# Mutational analysis of a nanobody designed against a Xanthomonadales dehydratase

The target was a dehydratase from Xanthomonadales, possibly a single domain of the protein. The site comprised a helical face, the N-terminal segment and the loop following the helix.

Target sequence: MEFVVGHDHPSLPGHFPGRPLVPGVLVLDHVLAAIELRHGPLGALRLPQVKFASPLLPGEAARVELEGGAPRWRFRVLRDATLIASGEVVQS

Starting nanobody (VHH) sequence: QLQLVESGGGLVQAGGSLRLSCTASGSADIWGWFRQGPGKEREFVAVIFVDEGETYYVDSVKGRFTISRDNAKNTLYLQMNSLKSEDTAVYYCAAKNYGSLFWQYWGKGTRVTVSS

Folding the sequences together gives this model.
Amino acid sequence: MEFVVGHDHPSLPGHFPGRPLVPGVLVLDHVLAAIELRHGPLGALRLPQVKFASPLLPGEAARVELEGGAPRWRFRVLRDATLIASGEVVQS
Amino acid sequence: QLQLVESGGGLVQAGGSLRLSCTASGSADIWGWFRQGPGKEREFVAVIFVDEGETYYVDSVKGRFTISRDNAKNTLYLQMNSLKSEDTAVYYCAAKNYGSLFWQYWGKGTRVTVSS
Repeated sequence: MEFVVGHDHPSLPGHFPGRPLVPGVLVLDHVLAAIELRHGPLGALRLPQVKFASPLLPGEAARVELEGGAPRWRFRVLRDATLIASGEVVQS
Repeated sequence: QLQLVESGGGLVQAGGSLRLSCTASGSADIWGWFRQGPGKEREFVAVIFVDEGETYYVDSVKGRFTISRDNAKNTLYLQMNSLKSEDTAVYYCAAKNYGSLFWQYWGKGTRVTVSS
């Protein structure tokens, strides 16, 4: 699943105003959407491991890669070959 | 507390169209449609990220269903075209804010029956 956060996104002016970055929580919201698209409504989820390895800028395309299945998925968020974020999602 | 009310369900022949509405008492960041068919578990249908306008669909409805939102009316829509008997279900509207690990708000559902 690919996503792009536009330059005019309301969350960007309040996050490093001179050099806006896509907020990590927004990146994670897209990861959760990707899991639910493939595996259905999961109820409450936990994020036992999350790492933000590199920043994501507005206008940059990001891709969500998933491995595993209920109750545990591993995810990576990539911009081309660059790791933006990785971690695990677990069903509560 | 955000209240969600779905409407627009009904009986329709295969190949037909319906438009579902979900009126909300306020706003949220991420909105979705879910459905539960007879004897089946609830499944995800579509999601919209309000600020981005990004939408995602389960493969079985891509090209047939369109999720949209009227922010001024706090109303979420699901336009359903080329309906099939497997689309028969109770459809639920749901919403959550950024960072939430669960869907915080749910409607009570609206029934869609597709006859062949």

All structures and binding changes were computed, and none was verified experimentally. Numbering is sequential along each chain and follows no antibody scheme. Every mutation was made in the binder, on the best design so far, termed the incumbent.

## 1. Glu52Asp and Phe102Thr

The prediction for Glu52Asp with Phe102Thr was poorer binding. Binder Glu52 had touched target His9 and hydrogen-bonded to target His30, while binder Phe102 had rested on target Ala44. The mutant could not be placed reliably, and the effects of its mutations could not be separated.

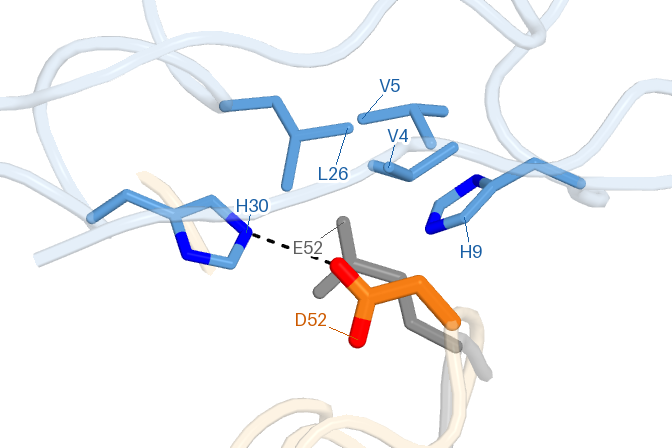
Glu52Asp, with the old side chain in gray, the new one in orange and target residues, including His9 and His30, in blue. Throughout, dashed lines are the polar contacts of just the one model drawn; some don't hold up in repeat predictions, and the text doesn't count them.

## 2. Trp103Gln

Relative to the incumbent, Trp103Gln reduced predicted binding. The indole had lain against target Glu36 and hydrogen-bonded to it. No dependable pose emerged, but glutamine can also donate hydrogen bonds, so the ring's shape or rigidity may have mattered.

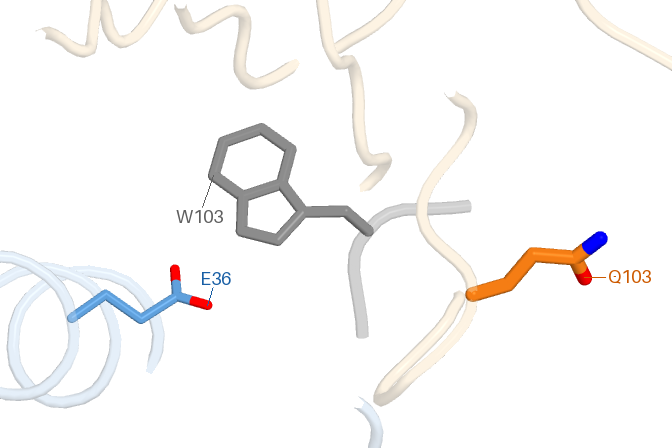
Trp103Gln, laid onto the earlier design's pose, beside target Glu36.

## 3. Phe102Gln

Incorporating Phe102Gln was predicted to boost affinity, and this mutant became the incumbent. Both side chains touched target Ala44. Binder Glu52 gained contact with target Val5, whereas binder Glu54 lost its packing and binder Tyr56 its hydrogen bond at target His30, and binder Trp103 lost its packing against target Glu36. These contacts did not readily explain the gain.

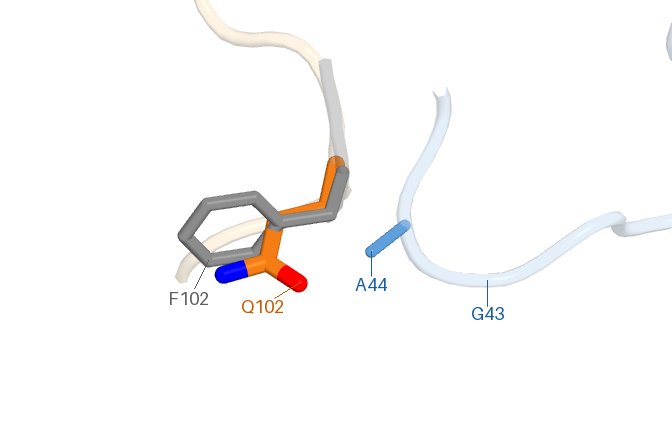
Phe102Gln near target Gly43 and Ala44.

## 4. Glu54Phe

The computed result for Glu54Phe was essentially unaffected binding, so the incumbent stayed. A hydrogen bond to the backbone of target Val4 gave way to contact with target Phe3. Binder Tyr56 regained its bond to target His30, while binder Glu52 left target Val5. The gains and losses plausibly cancelled.

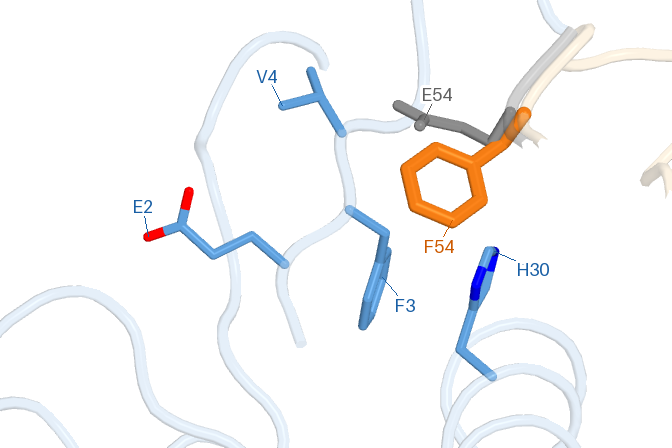
Glu54Phe with target Phe3, Val4 and His30.

## 5. Leu101Asn

Compared with the incumbent, Leu101Asn greatly reduced modelled binding. Leucine had nestled against target Leu45 and Leu47, with a main-chain hydrogen bond to the backbone of the former. The mutant's placement was uncertain, but a polar amide probably suited this hydrophobic patch poorly.

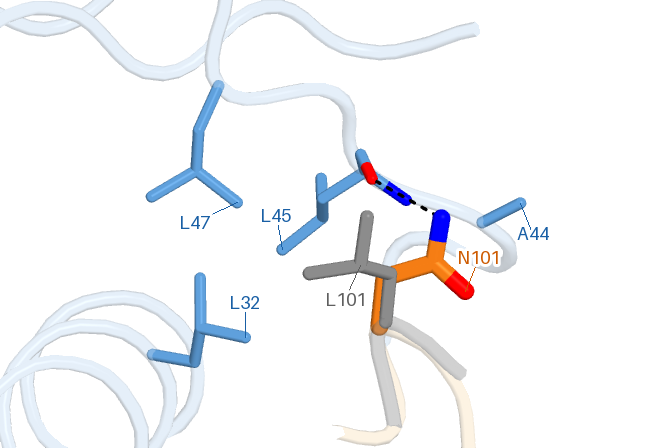
Leu101Asn among target Leu32, Leu45 and Leu47.

## 6. Ile30Val and Glu52Tyr

Introducing Ile30Val and Glu52Tyr was not expected to alter affinity appreciably, and neither was kept. The shorter valine lost isoleucine's contact with target Asp29. Tyrosine met target Asp8, giving up glutamate's contacts with target Val5, His9 and His30. Either the lost contacts contributed little or the new one compensated.

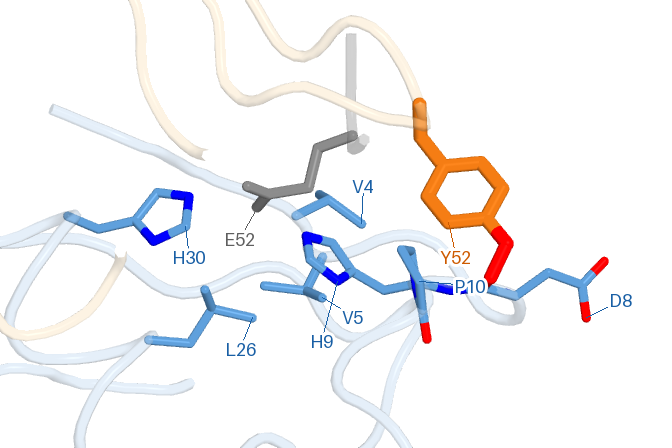
Glu52Tyr with target Val5, Asp8, His9 and His30.

## 7. Leu101Trp

For Leu101Trp, the prediction was much poorer binding. No trustworthy pose replaced the one in which leucine had engaged target Leu45 and Leu47. Taken with the asparagine result, this suggested that the patch required a suitable size as well as hydrophobicity.

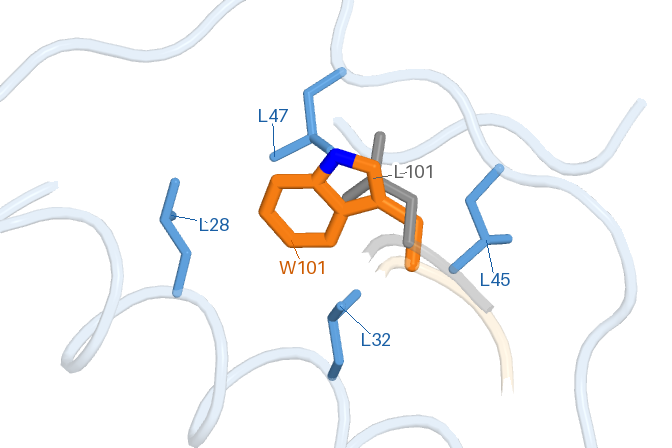
Leu101Trp among target Leu28, Leu32, Leu45 and Leu47.

## 8. Tyr98His

The Tyr98His mutant improved predicted binding and replaced the incumbent. Tyrosine had touched target His9 and Leu26, hydrogen-bonding to the former. Histidine stayed against target Leu26 but bonded to target Asp29, and binder Glu54 gained a bond to target His30. The smaller ring may have positioned a donor better for the carboxylate.

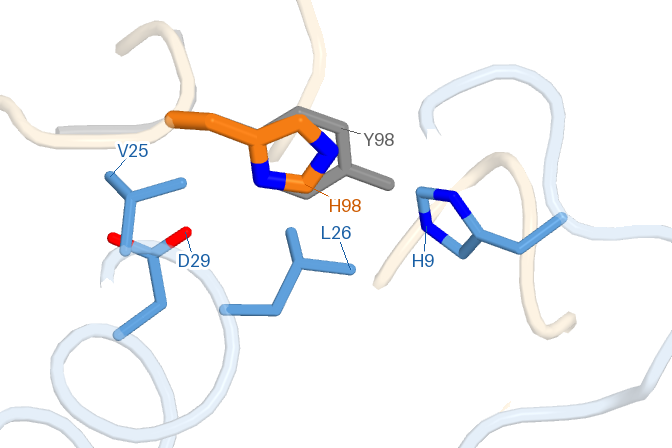
Tyr98His with target His9, Leu26 and Asp29.

## 9. Glu52Asp and Ser100Tyr

Incorporating Glu52Asp and Ser100Tyr was predicted to reduce affinity sharply. In the incumbent's model, binder Glu52 had hydrogen-bonded to target His9, and binder Ser100 had only grazed target Leu32. Tyrosine might have crowded the helix, but without a reliable pose or a separate test this remained conjecture.

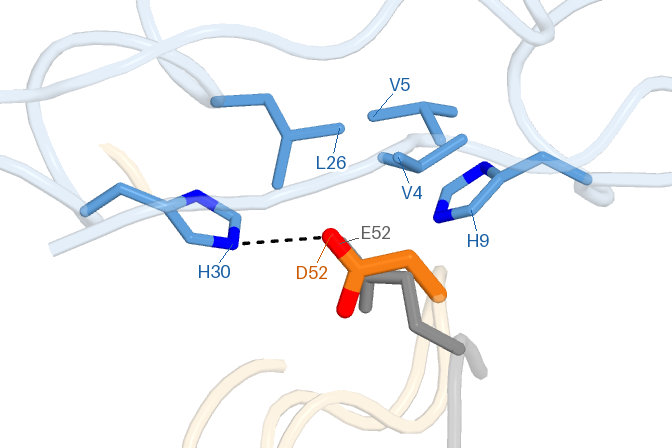
Glu52Asp near target Val5, His9 and His30.

## 10. Phe49Leu

The modelled outcome of Phe49Leu was poorer binding. Phenylalanine had spanned target Asp29, His30 and Ala33, of which leucine reached only His30. Binder Glu54 traded its bond to that histidine for packing, while binder Tyr56 bonded to it and touched target Ala33. These adjustments apparently did not offset leucine's shorter reach.

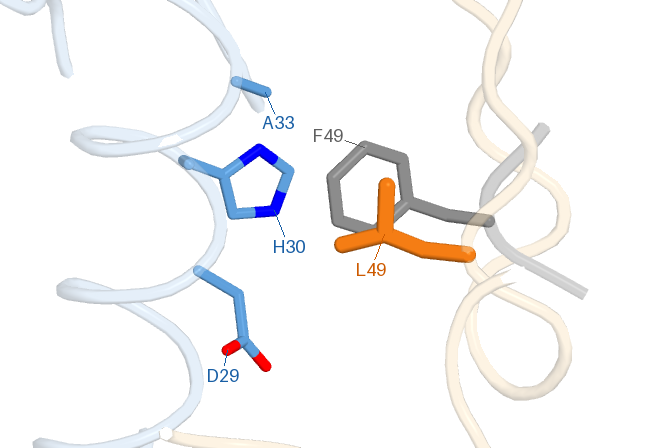
Phe49Leu facing target Asp29, His30 and Ala33.

## 11. Glu54Thr

Relative to the incumbent, Glu54Thr improved computed binding and was carried forward. Threonine gave up hydrogen bonds to target His30 and the target Val4 backbone, resting against the histidine instead. Binder Tyr56 gained a bond to target His30 and contact with target Ala33, while binder Glu52 lost its packing against target His9. The compact side chain may have let the neighbouring tyrosine settle onto the helix.

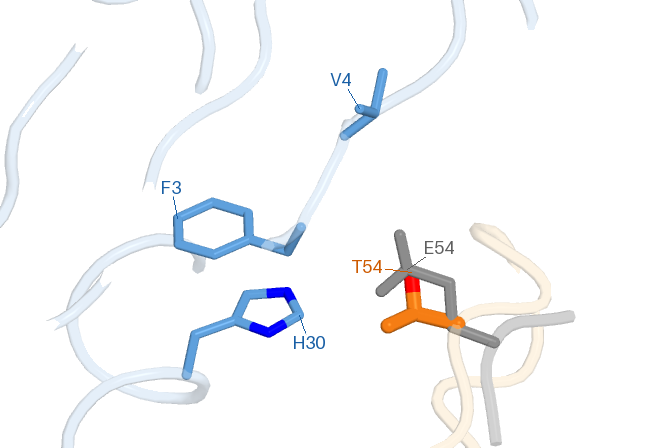
Glu54Thr with target Phe3, Val4 and His30.

## 12. Trp31Met and Phe49Met

Introducing Trp31Met and Phe49Met was expected to boost affinity, and both entered the incumbent. Binder position 31 made no persistent target contact before or after. Binder Met49 held target Asp29 and His30 but not Ala33, and binder Trp103 regained its packing against target Glu36. Flexible methionine thus preserved a contact that leucine had lost, although neither mutation could be credited alone.

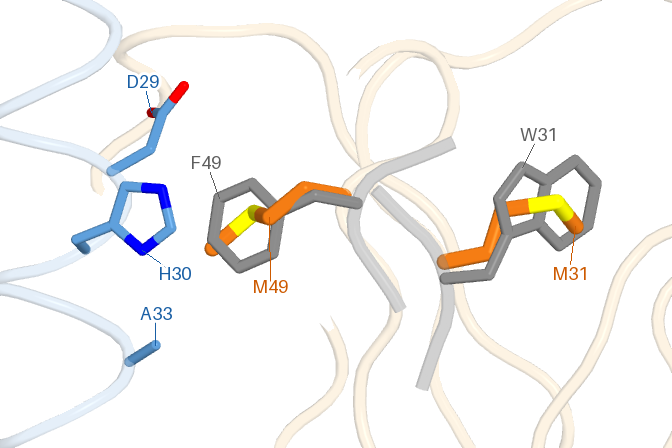
Phe49Met and Trp31Met with target Asp29, His30 and Ala33.

## 13. Gly99Asn

The prediction for Gly99Asn was far poorer binding. The glycine backbone had hydrogen-bonded to target Asp29, whereas asparagine touched target Val25 instead. Adding a side chain probably displaced the loop or disfavored a conformation accessible to glycine.

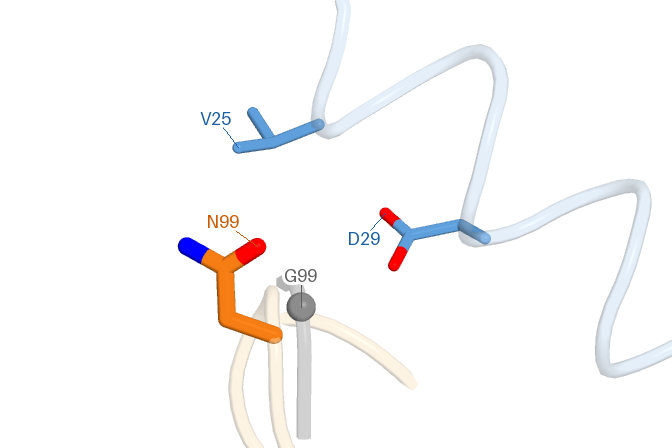
Gly99Asn beside target Val25 and Asp29.

## 14. His98Arg

Against the incumbent, His98Arg reduced modelled binding. Arginine kept the contacts with target Val25 and Leu26 but lost the hydrogen bond to target Asp29. Binder Glu52 gained packing against target His30, and binder Phe44 left target Glu36. Donor geometry appeared to matter more here than complementary charge.

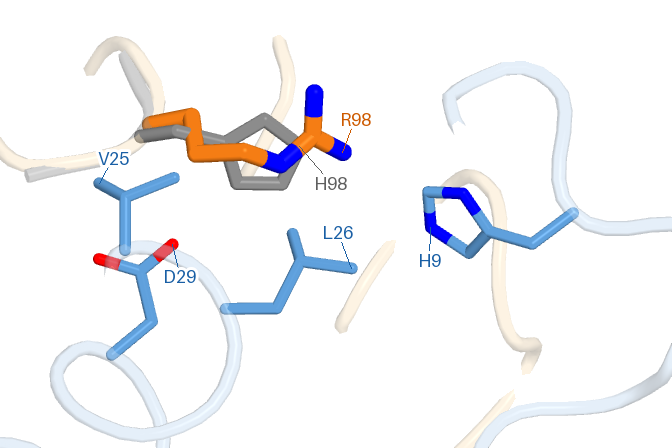
His98Arg with target Val25, Leu26 and Asp29.

## 15. Tyr56Val

Incorporating Tyr56Val was predicted to reduce affinity greatly. Valine retained target Met1 and Leu37 but lost target Ala33 and His30, including the hydrogen bond to the latter. Binder Glu52 and Thr54 also lost contact with target Val5 and His30, respectively. Tyrosine's length and hydroxyl seemed to support this whole region.

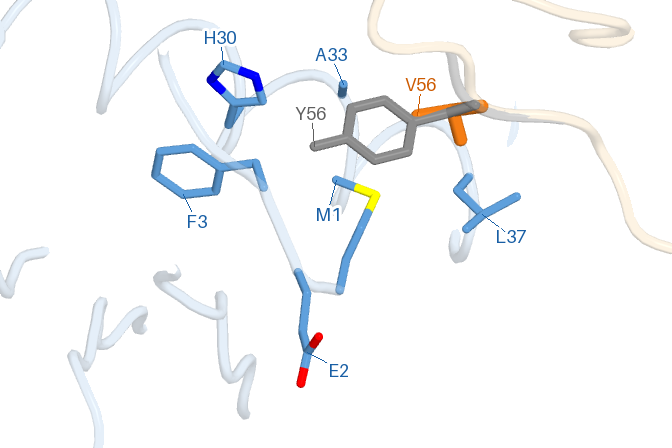
Tyr56Val with target Met1, His30, Ala33 and Leu37.

## 16. Glu52Asp

For Glu52Asp alone, the computed result was poorer binding. Glutamate had touched target Val5 and hydrogen-bonded to target His30, whereas aspartate met only target His9. The shorter acid probably could not span the gap, although the earlier tyrosine-containing mutant suggested that other contacts might substitute.

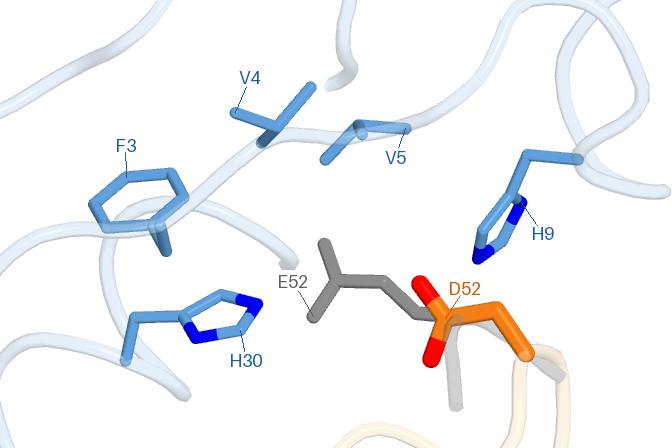
Glu52Asp alongside target Val5, His9 and His30.

## 17. Ile30Thr and Leu101Val

The mutant combining Ile30Thr and Leu101Val greatly reduced predicted binding. Threonine lost isoleucine's contact with target Asp29. Valine still touched target Leu45 but lost the backbone bond to it and the contact with target Leu47. Earlier results pointed to binder position 101 as the likelier cause, but this pair did not isolate it.

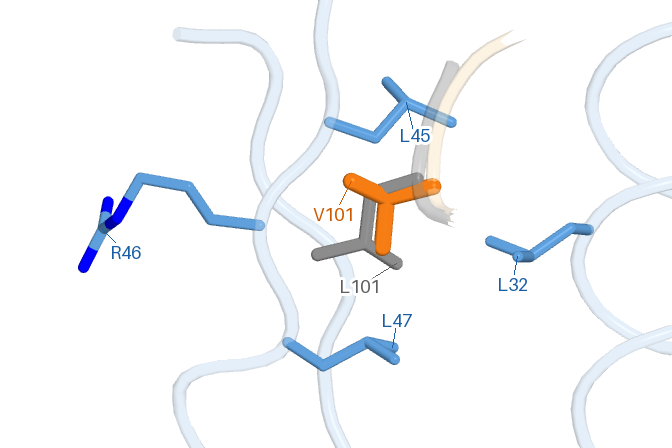
Leu101Val among target Leu32, Leu45 and Leu47.

## The final design and the target's preferences

The best design was mutant 12, which carried Trp31Met, Phe49Met, Glu54Thr, Tyr98His and Phe102Gln. Its predicted binding was far better than that of the start, and its interface was modelled with confidence.

Final sequence: QLQLVESGGGLVQAGGSLRLSCTASGSADIMGWFRQGPGKEREFVAVIMVDEGTTYYVDSVKGRFTISRDNAKNTLYLQMNSLKSEDTAVYYCAAKNHGSLQWQYWGKGTRVTVSS

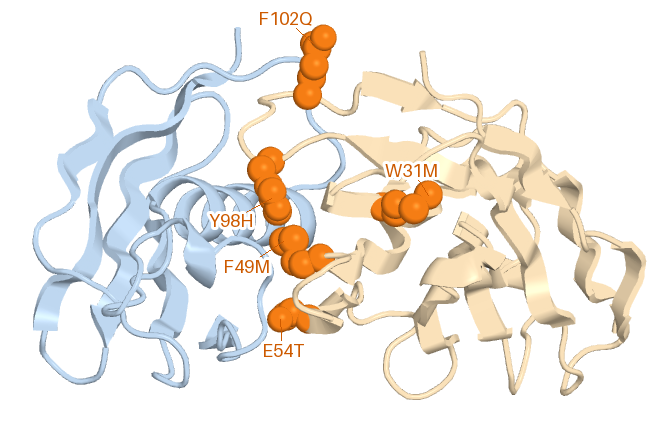
The final complex, with the target in pale blue, the binder in pale orange and side chains differing from the start as orange spheres.

The predictions most strongly favored keeping binder Leu101 against target Leu45 and Leu47, binder Gly99 with its backbone bonded to target Asp29, and binder Tyr56 bridging target Met1 and the helix. They also favored a binder histidine at 98 to bond with target Asp29, tryptophan at 103 against target Glu36, and glutamate over aspartate at 52 to reach target His30. Compact threonine was preferred at binder position 54 and polar glutamine at 102. Methionine at 49, covering target Asp29 and His30, was favored when paired with Trp31Met.

In the binder, the models argued against polar or oversized residues at 101, and probably valine too. They likewise disfavored asparagine at 99, a short side chain at 56, leucine at 49, glutamine at 103 and reliance on arginine's charge at 98.